# Fitting a minibinder to a Streptomyces lipocalin-like protein

Let's begin with a tyrosine. It sits on a helix of our target, a lipocalin-like domain-containing protein from Streptomyces, near a strand whose backbone is available for pairing.

Here is the target: MDDQTQYRLTLLSGGRMVMEGTWFDAAVADRKFRSWIGDYSGLKDTRIVLEEQAGPAGQWLVVKTWPQETGAQ

And here is our 93-residue starting binder: NPYPAALAGEDEQEGPLARLVLRSDSIRIIVDYRAKGGRVEIVRIRIEASERHKRRLARYIRKLARARSYRDFERRMKDLLALLHRIREEEAQ

Computed backbone of the complex, before any changes:
Amino acid sequence: MDDQTQYRLTLLSGGRMVMEGTWFDAAVADRKFRSWIGDYSGLKDTRIVLEEQAGPAGQWLVVKTWPQETGAQ
Amino acid sequence: NPYPAALAGEDEQEGPLARLVLRSDSIRIIVDYRAKGGRVEIVRIRIEASERHKRRLARYIRKLARARSYRDFERRMKDLLALLHRIREEEAQ
């Protein structure tokens, strides 16, 4: 049982959270990240955030987001 | 095979428990499920909402709870999310 690592996927629309999922498998969470882009990109101002819980203290770190902001490069 | 453990289901490697939380301002829906091989098992659905909202959600929750394929599950989740969005818009008027 891998109870130390959780992955959280958050769907925001119009700046507000509308759905959140948690899983214990990175590959599953990554697959969901891609599927939510396809399923929910039509909502108003969609953002999707994938986070990983680093350690048992509940610290959440952003792994990736969609849309990915294009830098000034 | 003299040890037909495959008929017991453990060789099929049941998917881990997953949790989805859907939220709007006054509604929270928690769905616990397992998914494997294109199929879904709904473990539990909890609804935190007023009785008025629960009545409006009831048909959608019932359809979600009866999903057996992952495709149907995701489609019914999308329908439920669309309803929550509509309720939020109505309350913002």
């Amino acid at each position: 049982m891998d109870d130390q690592t959780q992955y959280r996927l958050t769907l925001l629309s119009g700046g507000r959270m509308v759905m959140e999922g948690t899983w214990f498998d990175a590959a599953v969470a990554d697959r969901k990240f891609r599927s939510w882009i396809g399923d929910y990109s039509g909502l108003k101002d969609t953002r999707i955030v994938l986070e990983e819980q680093a350690g048992p203290a509940g610290q959440w770190l952003v792994v990736k987001t969609w849309p990915q902001e294009t830098g000034a490069q | 095979n003299p040890y037909p453990a495959a008929l017991a289901g453990e060789d099929e490697q049941e998917g881990p428990l997953a949790r989805l939380v859907l939220r709007s301002d006054s509604i929270r829906i928690i769905v616990d499920y397992r998914a494997k091989g294109g199929r879904v098992e709904i473990v539990r659905i909890r609804i935190e909402a007023s009785e008025r909202h629960k009545r409006r959600l009831a048909r959608y929750i019932r359809k979600l709870a009866r999903a057996r394929s992952y495709r149907d599950f995701e489609r019914r989740m999308k329908d439920l999310l669309a309803l929550l969005h509509r309720i939020r818009e109505e309350e913002a008027q």

All the structures and binding outcomes we discuss are computed predictions, not measurements.

That tyrosine is the target's Tyr40. The binder's third helix lies against it, while the binder's first strand pairs with the target's backbone at Val18, Glu20 and Thr22. Each round makes a mutation in the best binder so far, which we call the parent.

## 1. Ala18Val

Ala18, on the binder's first strand, only grazes target Thr22 and Trp23. The Ala18Val variant shows poorer predicted binding. No reliable pose emerges, so we can only speculate that a branched side chain fits awkwardly here.

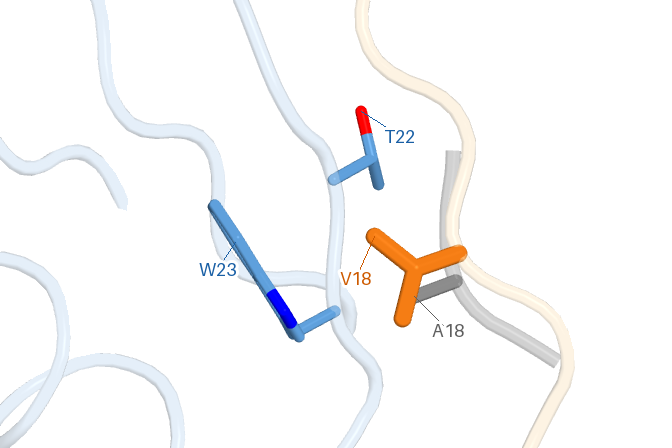
Ala18Val, with the old side chain gray, the new one orange, and target Thr22 and Trp23 blue. Throughout, dashed lines are the polar contacts of just the one model drawn; a bond that most other predictions lack is treated as absent in the text.

## 2. Lys78Met

Over on the binder's third helix, Lys78 rests against target Asp39 and Tyr40. It seems that Lys78Met, placed in the parent, is unfavorable to predicted binding. The pose is uncertain, but removing a positive charge beside an aspartate is a plausible cost.

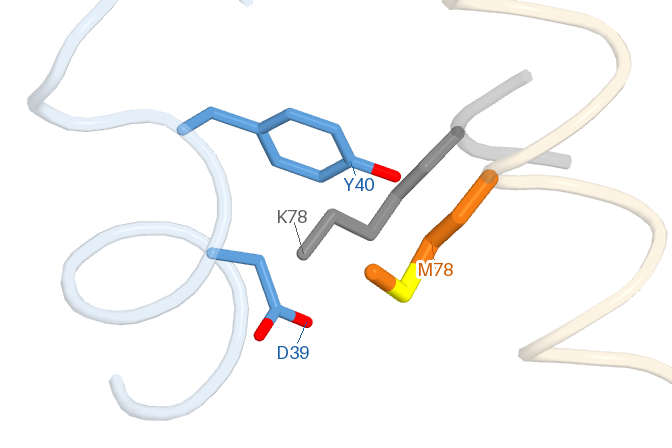
Lys78Met beside target Asp39 and Tyr40.

## 3. Leu20Lys

Back on the first strand, the binder's Leu20 nestles against target Trp23 and Trp36. Seemingly, the Leu20Lys variant's predicted affinity is lower than the parent's. We get no dependable contacts, though these aromatic rings presumably make a poor home for a charge.

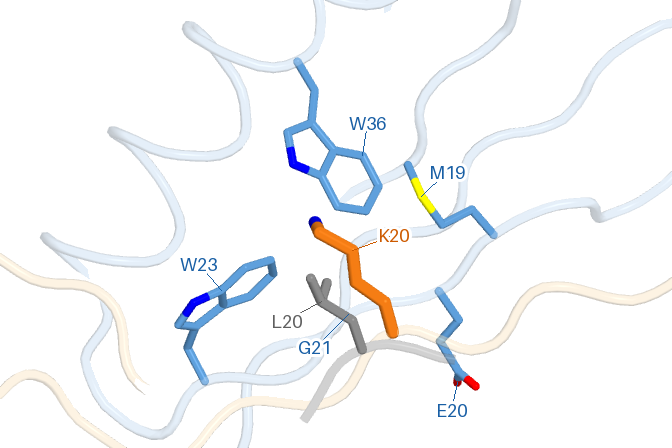
Leu20Lys near target Met19, Trp23 and Trp36.

## 4. Leu81Val

Leu81, on the binder's third helix, contacts target Val18 and Tyr40. Leu81Val is predicted to leave the binder holding the target far more tightly, and this variant becomes the parent.

Valine meets target Met19 and Tyr40. Further along, binder His85 gains a hydrogen bond to target Ser13, and binder Arg88 to the backbone of target Arg16. The shorter side chain may let the helix settle better.

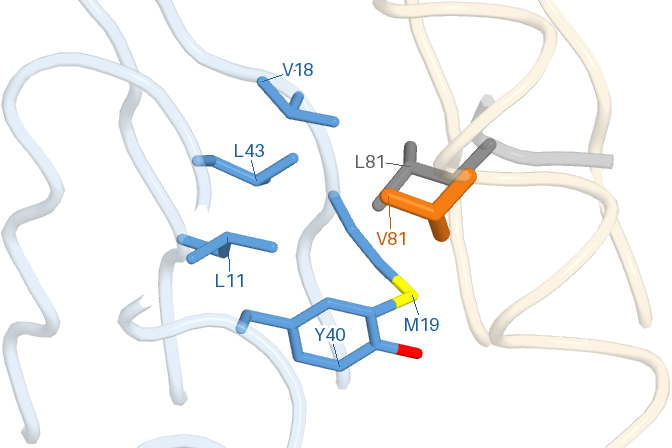
Leu81Val among target Val18, Met19 and Tyr40.

## 5. Leu20Ala

Now we trim the binder's Leu20, the partner of target Trp23 and Trp36. The Leu20Ala variant shows much poorer computed binding. There is no trustworthy pose, but a methyl group is probably too small to cover those rings.

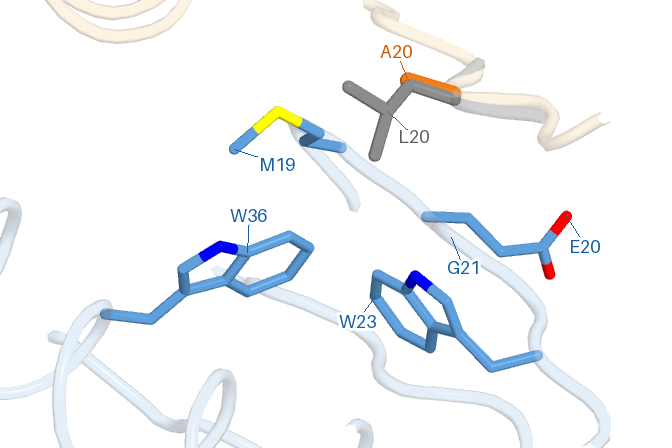
Leu20Ala near target Met19, Trp23 and Trp36.

## 6. Leu20Met

The same leucine, against the same target tryptophans, becomes a longer, unbranched residue. In the parent, Leu20Met appears unfavorable to modelled binding.

Methionine keeps both tryptophan contacts and reaches target Met19, while binder Arg88 loses its hydrogen bond to target Arg16. Touching the rings seems insufficient; leucine's shape and lower flexibility may matter too.

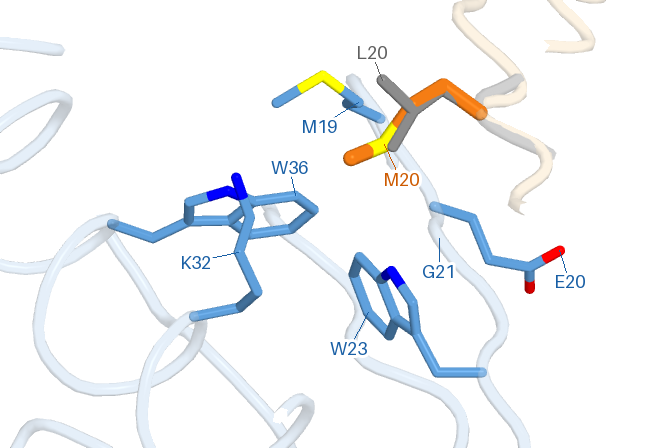
Leu20Met with target Met19, Trp23 and Trp36.

## 7. Lys78His

Here a ring replaces the binder's Lys78, alongside target Asp39 and Tyr40. The Lys78His variant's expected affinity is far lower than the parent's.

Histidine still touches both and hydrogen-bonds to Asp39's backbone, although binder Arg88's bond to target Arg16 goes. Like methionine, a mostly neutral histidine probably cannot supply the charge this spot favors.

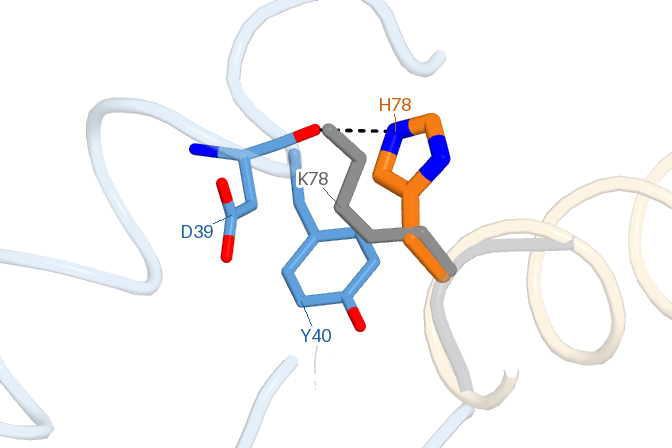
Lys78His beside target Asp39 and Tyr40.

## 8. Leu20Val

What about valine where the binder's Leu20 meets target Trp23 and Trp36? By prediction, Leu20Val leaves the binder attached less tightly.

Valine contacts target Met19 instead of the tryptophans, and binder Arg88 again loses its hydrogen bond. Valine is hydrophobic and branched, but apparently lacks the reach.

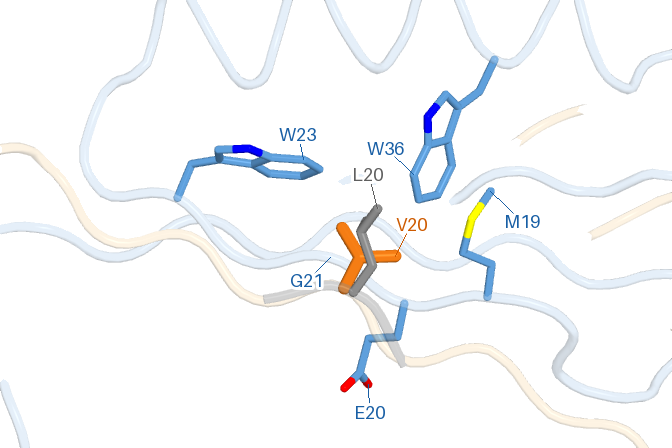
Leu20Val near target Met19, Trp23 and Trp36.

## 9. Arg23Met

Arg23, on the binder's first strand, lies against target Met17 and pairs with the backbone of target Val18. The Arg23Met variant shows essentially unchanged predicted binding, so the parent stays. Methionine preserves both interactions, suggesting that the charge is dispensable.

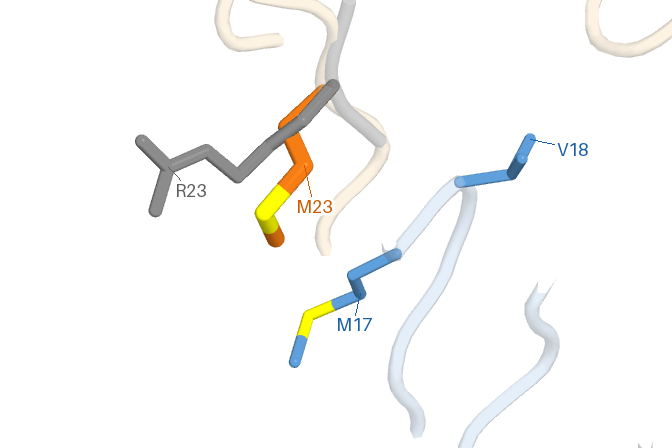
Arg23Met beside target Met17 and Val18.

## 10. Tyr33Met

On the binder's second strand, Tyr33 just brushes target Trp23 and Lys32. It seems that Tyr33Met is strongly unfavorable to computed binding.

Methionine makes no lasting target contact. Binder Met77 now leans on target Met19, and binder Arg88's hydrogen bond disappears. These changes hardly explain so large a drop; perhaps the ring supports the binder's own fold.

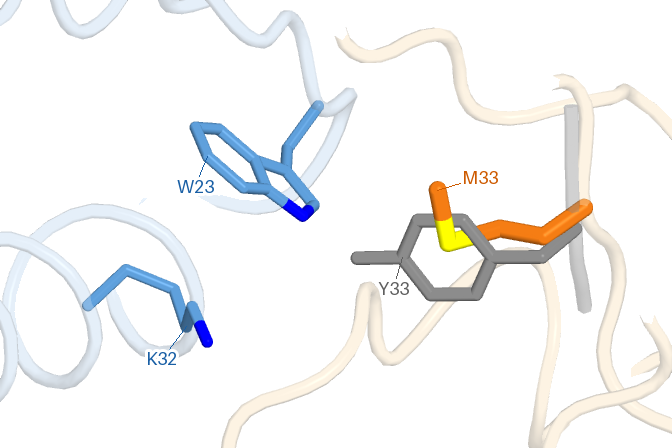
Tyr33Met near target Trp23 and Lys32.

## 11. Arg19Ile

The binder's Arg19 joins the strand pairing through a backbone hydrogen bond with target Thr22. Seemingly, the Arg19Ile variant's modelled affinity is below the parent's.

Isoleucine loses that bond and only skims target Glu20. Branching close to the backbone may shift how the strands meet.

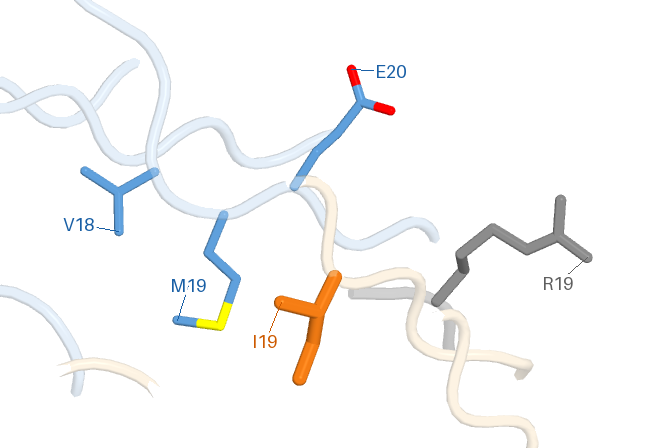
Arg19Ile near target Val18, Met19 and Glu20, with the old binder laid onto the new pose.

## 12. Ala82Tyr

Ala82, on the binder's third helix, has no consistent contact with the target. Ala82Tyr is expected to tighten binding, and we carry it forward with Leu81Val.

Tyrosine reaches target Tyr40, Gly42 and Leu43 and hydrogen-bonds to the backbone of target Asp39. Covering that extra surface likely accounts for the gain. Notice that binder Arg88 loses its hydrogen bond here too, so that loss alone is a weak explanation for earlier setbacks.

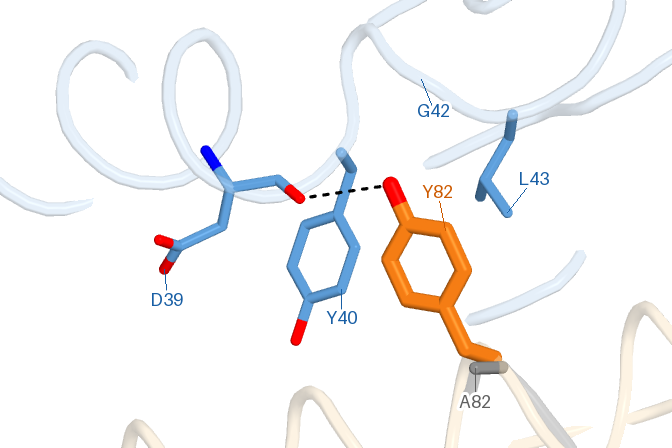
Ala82Tyr with target Asp39, Tyr40, Gly42 and Leu43.

## 13. Val81Asn

Next, an amide replaces the binder's Val81, which sits against target Met19 and Tyr40. The Val81Asn variant shows far poorer predicted binding.

Asparagine retains both neighbors and even hydrogen-bonds to Tyr40. Meanwhile, binder Arg19 unpairs from target Thr22, and binder Arg88 moves from target Arg16 to Val18. Burying a polar group probably costs more than the new bond repays.

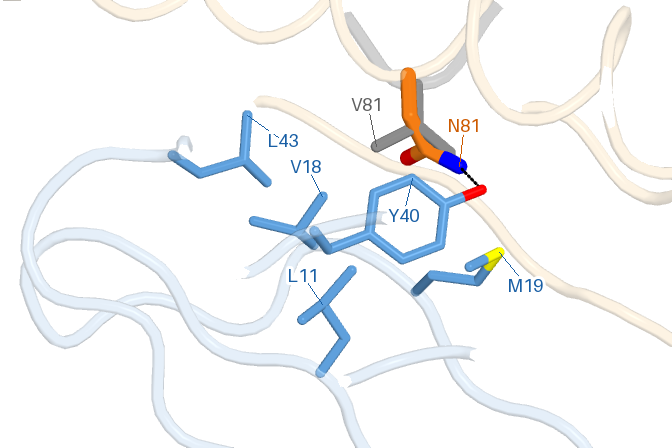
Val81Asn among target Val18, Met19 and Tyr40.

## 14. Lys78Arg

We return to the binder's Lys78, against target Asp39 and Tyr40. Placed in the parent, Lys78Arg seems inconsequential for predicted binding, and lysine stays.

Arginine keeps the packing and adds a salt bridge to Asp39. Taken with methionine and histidine, this suggests that a long, positive side chain is what counts.

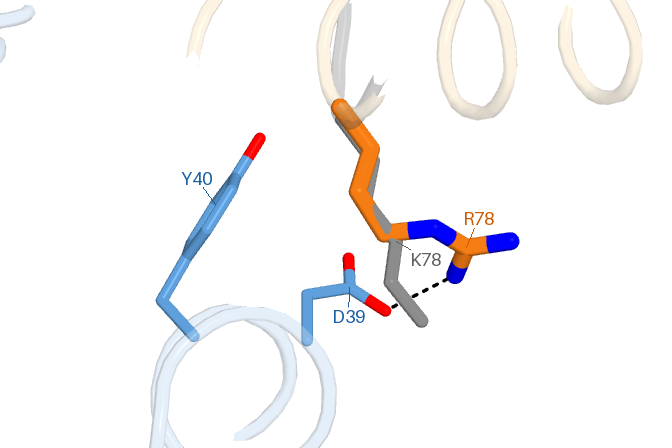
Lys78Arg beside target Asp39 and Tyr40.

## 15. Arg19His

Histidine now replaces the binder's Arg19, the backbone partner of target Thr22. The Arg19His variant's computed affinity is about the same as the parent's, so it is not carried forward.

The backbone bond survives, though binder Leu20 loses contact with target Met19 and Trp36. Histidine, unlike isoleucine, may leave the strands aligned.

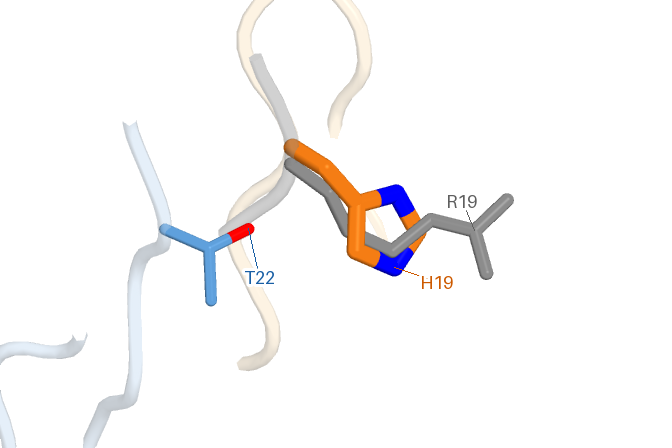
Arg19His beside target Thr22.

## 16. Ala18Ser

Here we add a hydroxyl to the binder's Ala18, in light contact with target Thr22 and Trp23. Ala18Ser is predicted to leave binding about as tight, and the parent stands.

Serine grazes Trp23, and its small size may be why it is tolerated. Binder Arg19 loses its bond to target Thr22 without evident penalty, so that bond alone probably doesn't explain Arg19Ile.

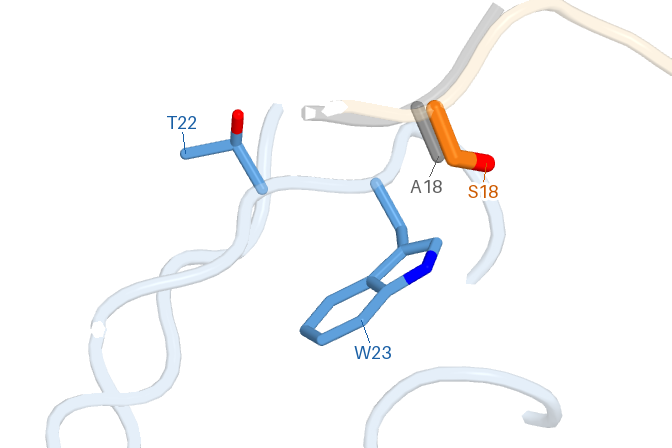
Ala18Ser near target Thr22 and Trp23.

## 17. Met77Ala

Met77, on the binder's third helix, makes only glancing contact with target Met19 and Tyr40. The Met77Ala variant shows much poorer modelled binding.

Alanine still brushes Tyr40, but binder Leu20 loses its packing against target Trp23, as does binder Arg88 against target Arg16. Methionine may brace the interface from behind.

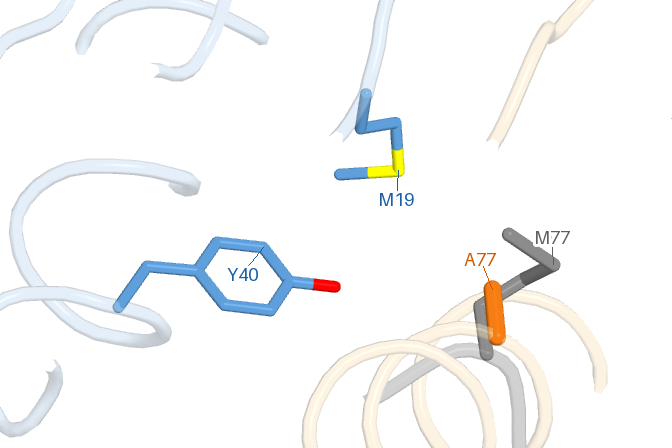
Met77Ala near target Met19 and Tyr40.

## 18. His85Val

Further along that binder helix, His85 rests on target Leu43. It seems that His85Val is favorable to predicted binding, and we keep it.

Valine contacts both Val18 and Leu43 of the target, and binder Arg88 regains its hydrogen bond to the backbone of target Arg16. A compact nonpolar residue likely suits this greasy patch better than a polar ring.

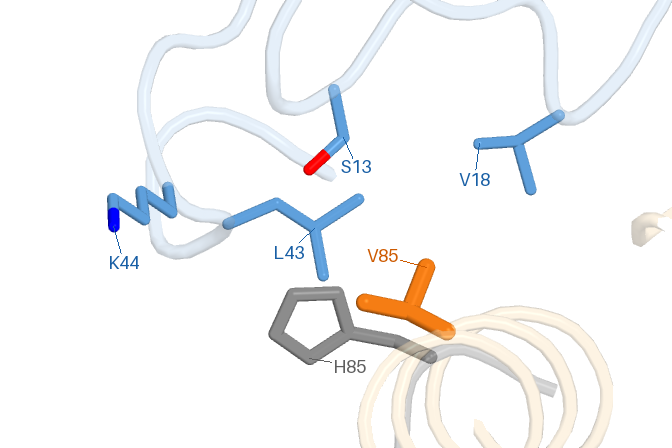
His85Val among target Ser13, Val18, Leu43 and Lys44.

## What this target wants

Our best design carries Leu81Val+Ala82Tyr+His85Val. It has a confidently modelled interface and is predicted to bind far better than the starting design.

Here is its sequence: NPYPAALAGEDEQEGPLARLVLRSDSIRIIVDYRAKGGRVEIVRIRIEASERHKRRLARYIRKLARARSYRDFERRMKDLVYLLVRIREEEAQ

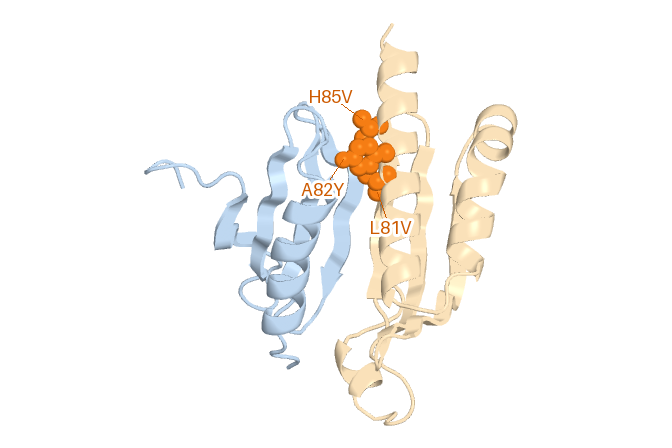
The final complex, with the target pale blue, the binder pale orange and the mutated side chains as orange spheres.

So what do the predictions favor? First, a binder strand whose residues 21 and 23 pair with the backbone of target Glu20 and Val18. Binder position 20, facing target Met19 and Trp23, prefers leucine to every alternative tried. Position 23 tolerates methionine, while valine at 18 and isoleucine at 19 are best avoided.

Second, they favor a helix fitted around target Tyr40: a long positive residue at binder position 78, compact hydrophobic residues at 81 and 85, and tyrosine at 82 reaching target Leu43. Salt bridges from binder Asp25 and Glu74 to target Arg16 and Lys32, respectively, are also present, though untested.

Finally, the predictions argue against removing the charge at binder position 78, burying an amide at 81, or giving up the binder's Tyr33 and Met77, which hardly touch the target yet appear to support the residues that do.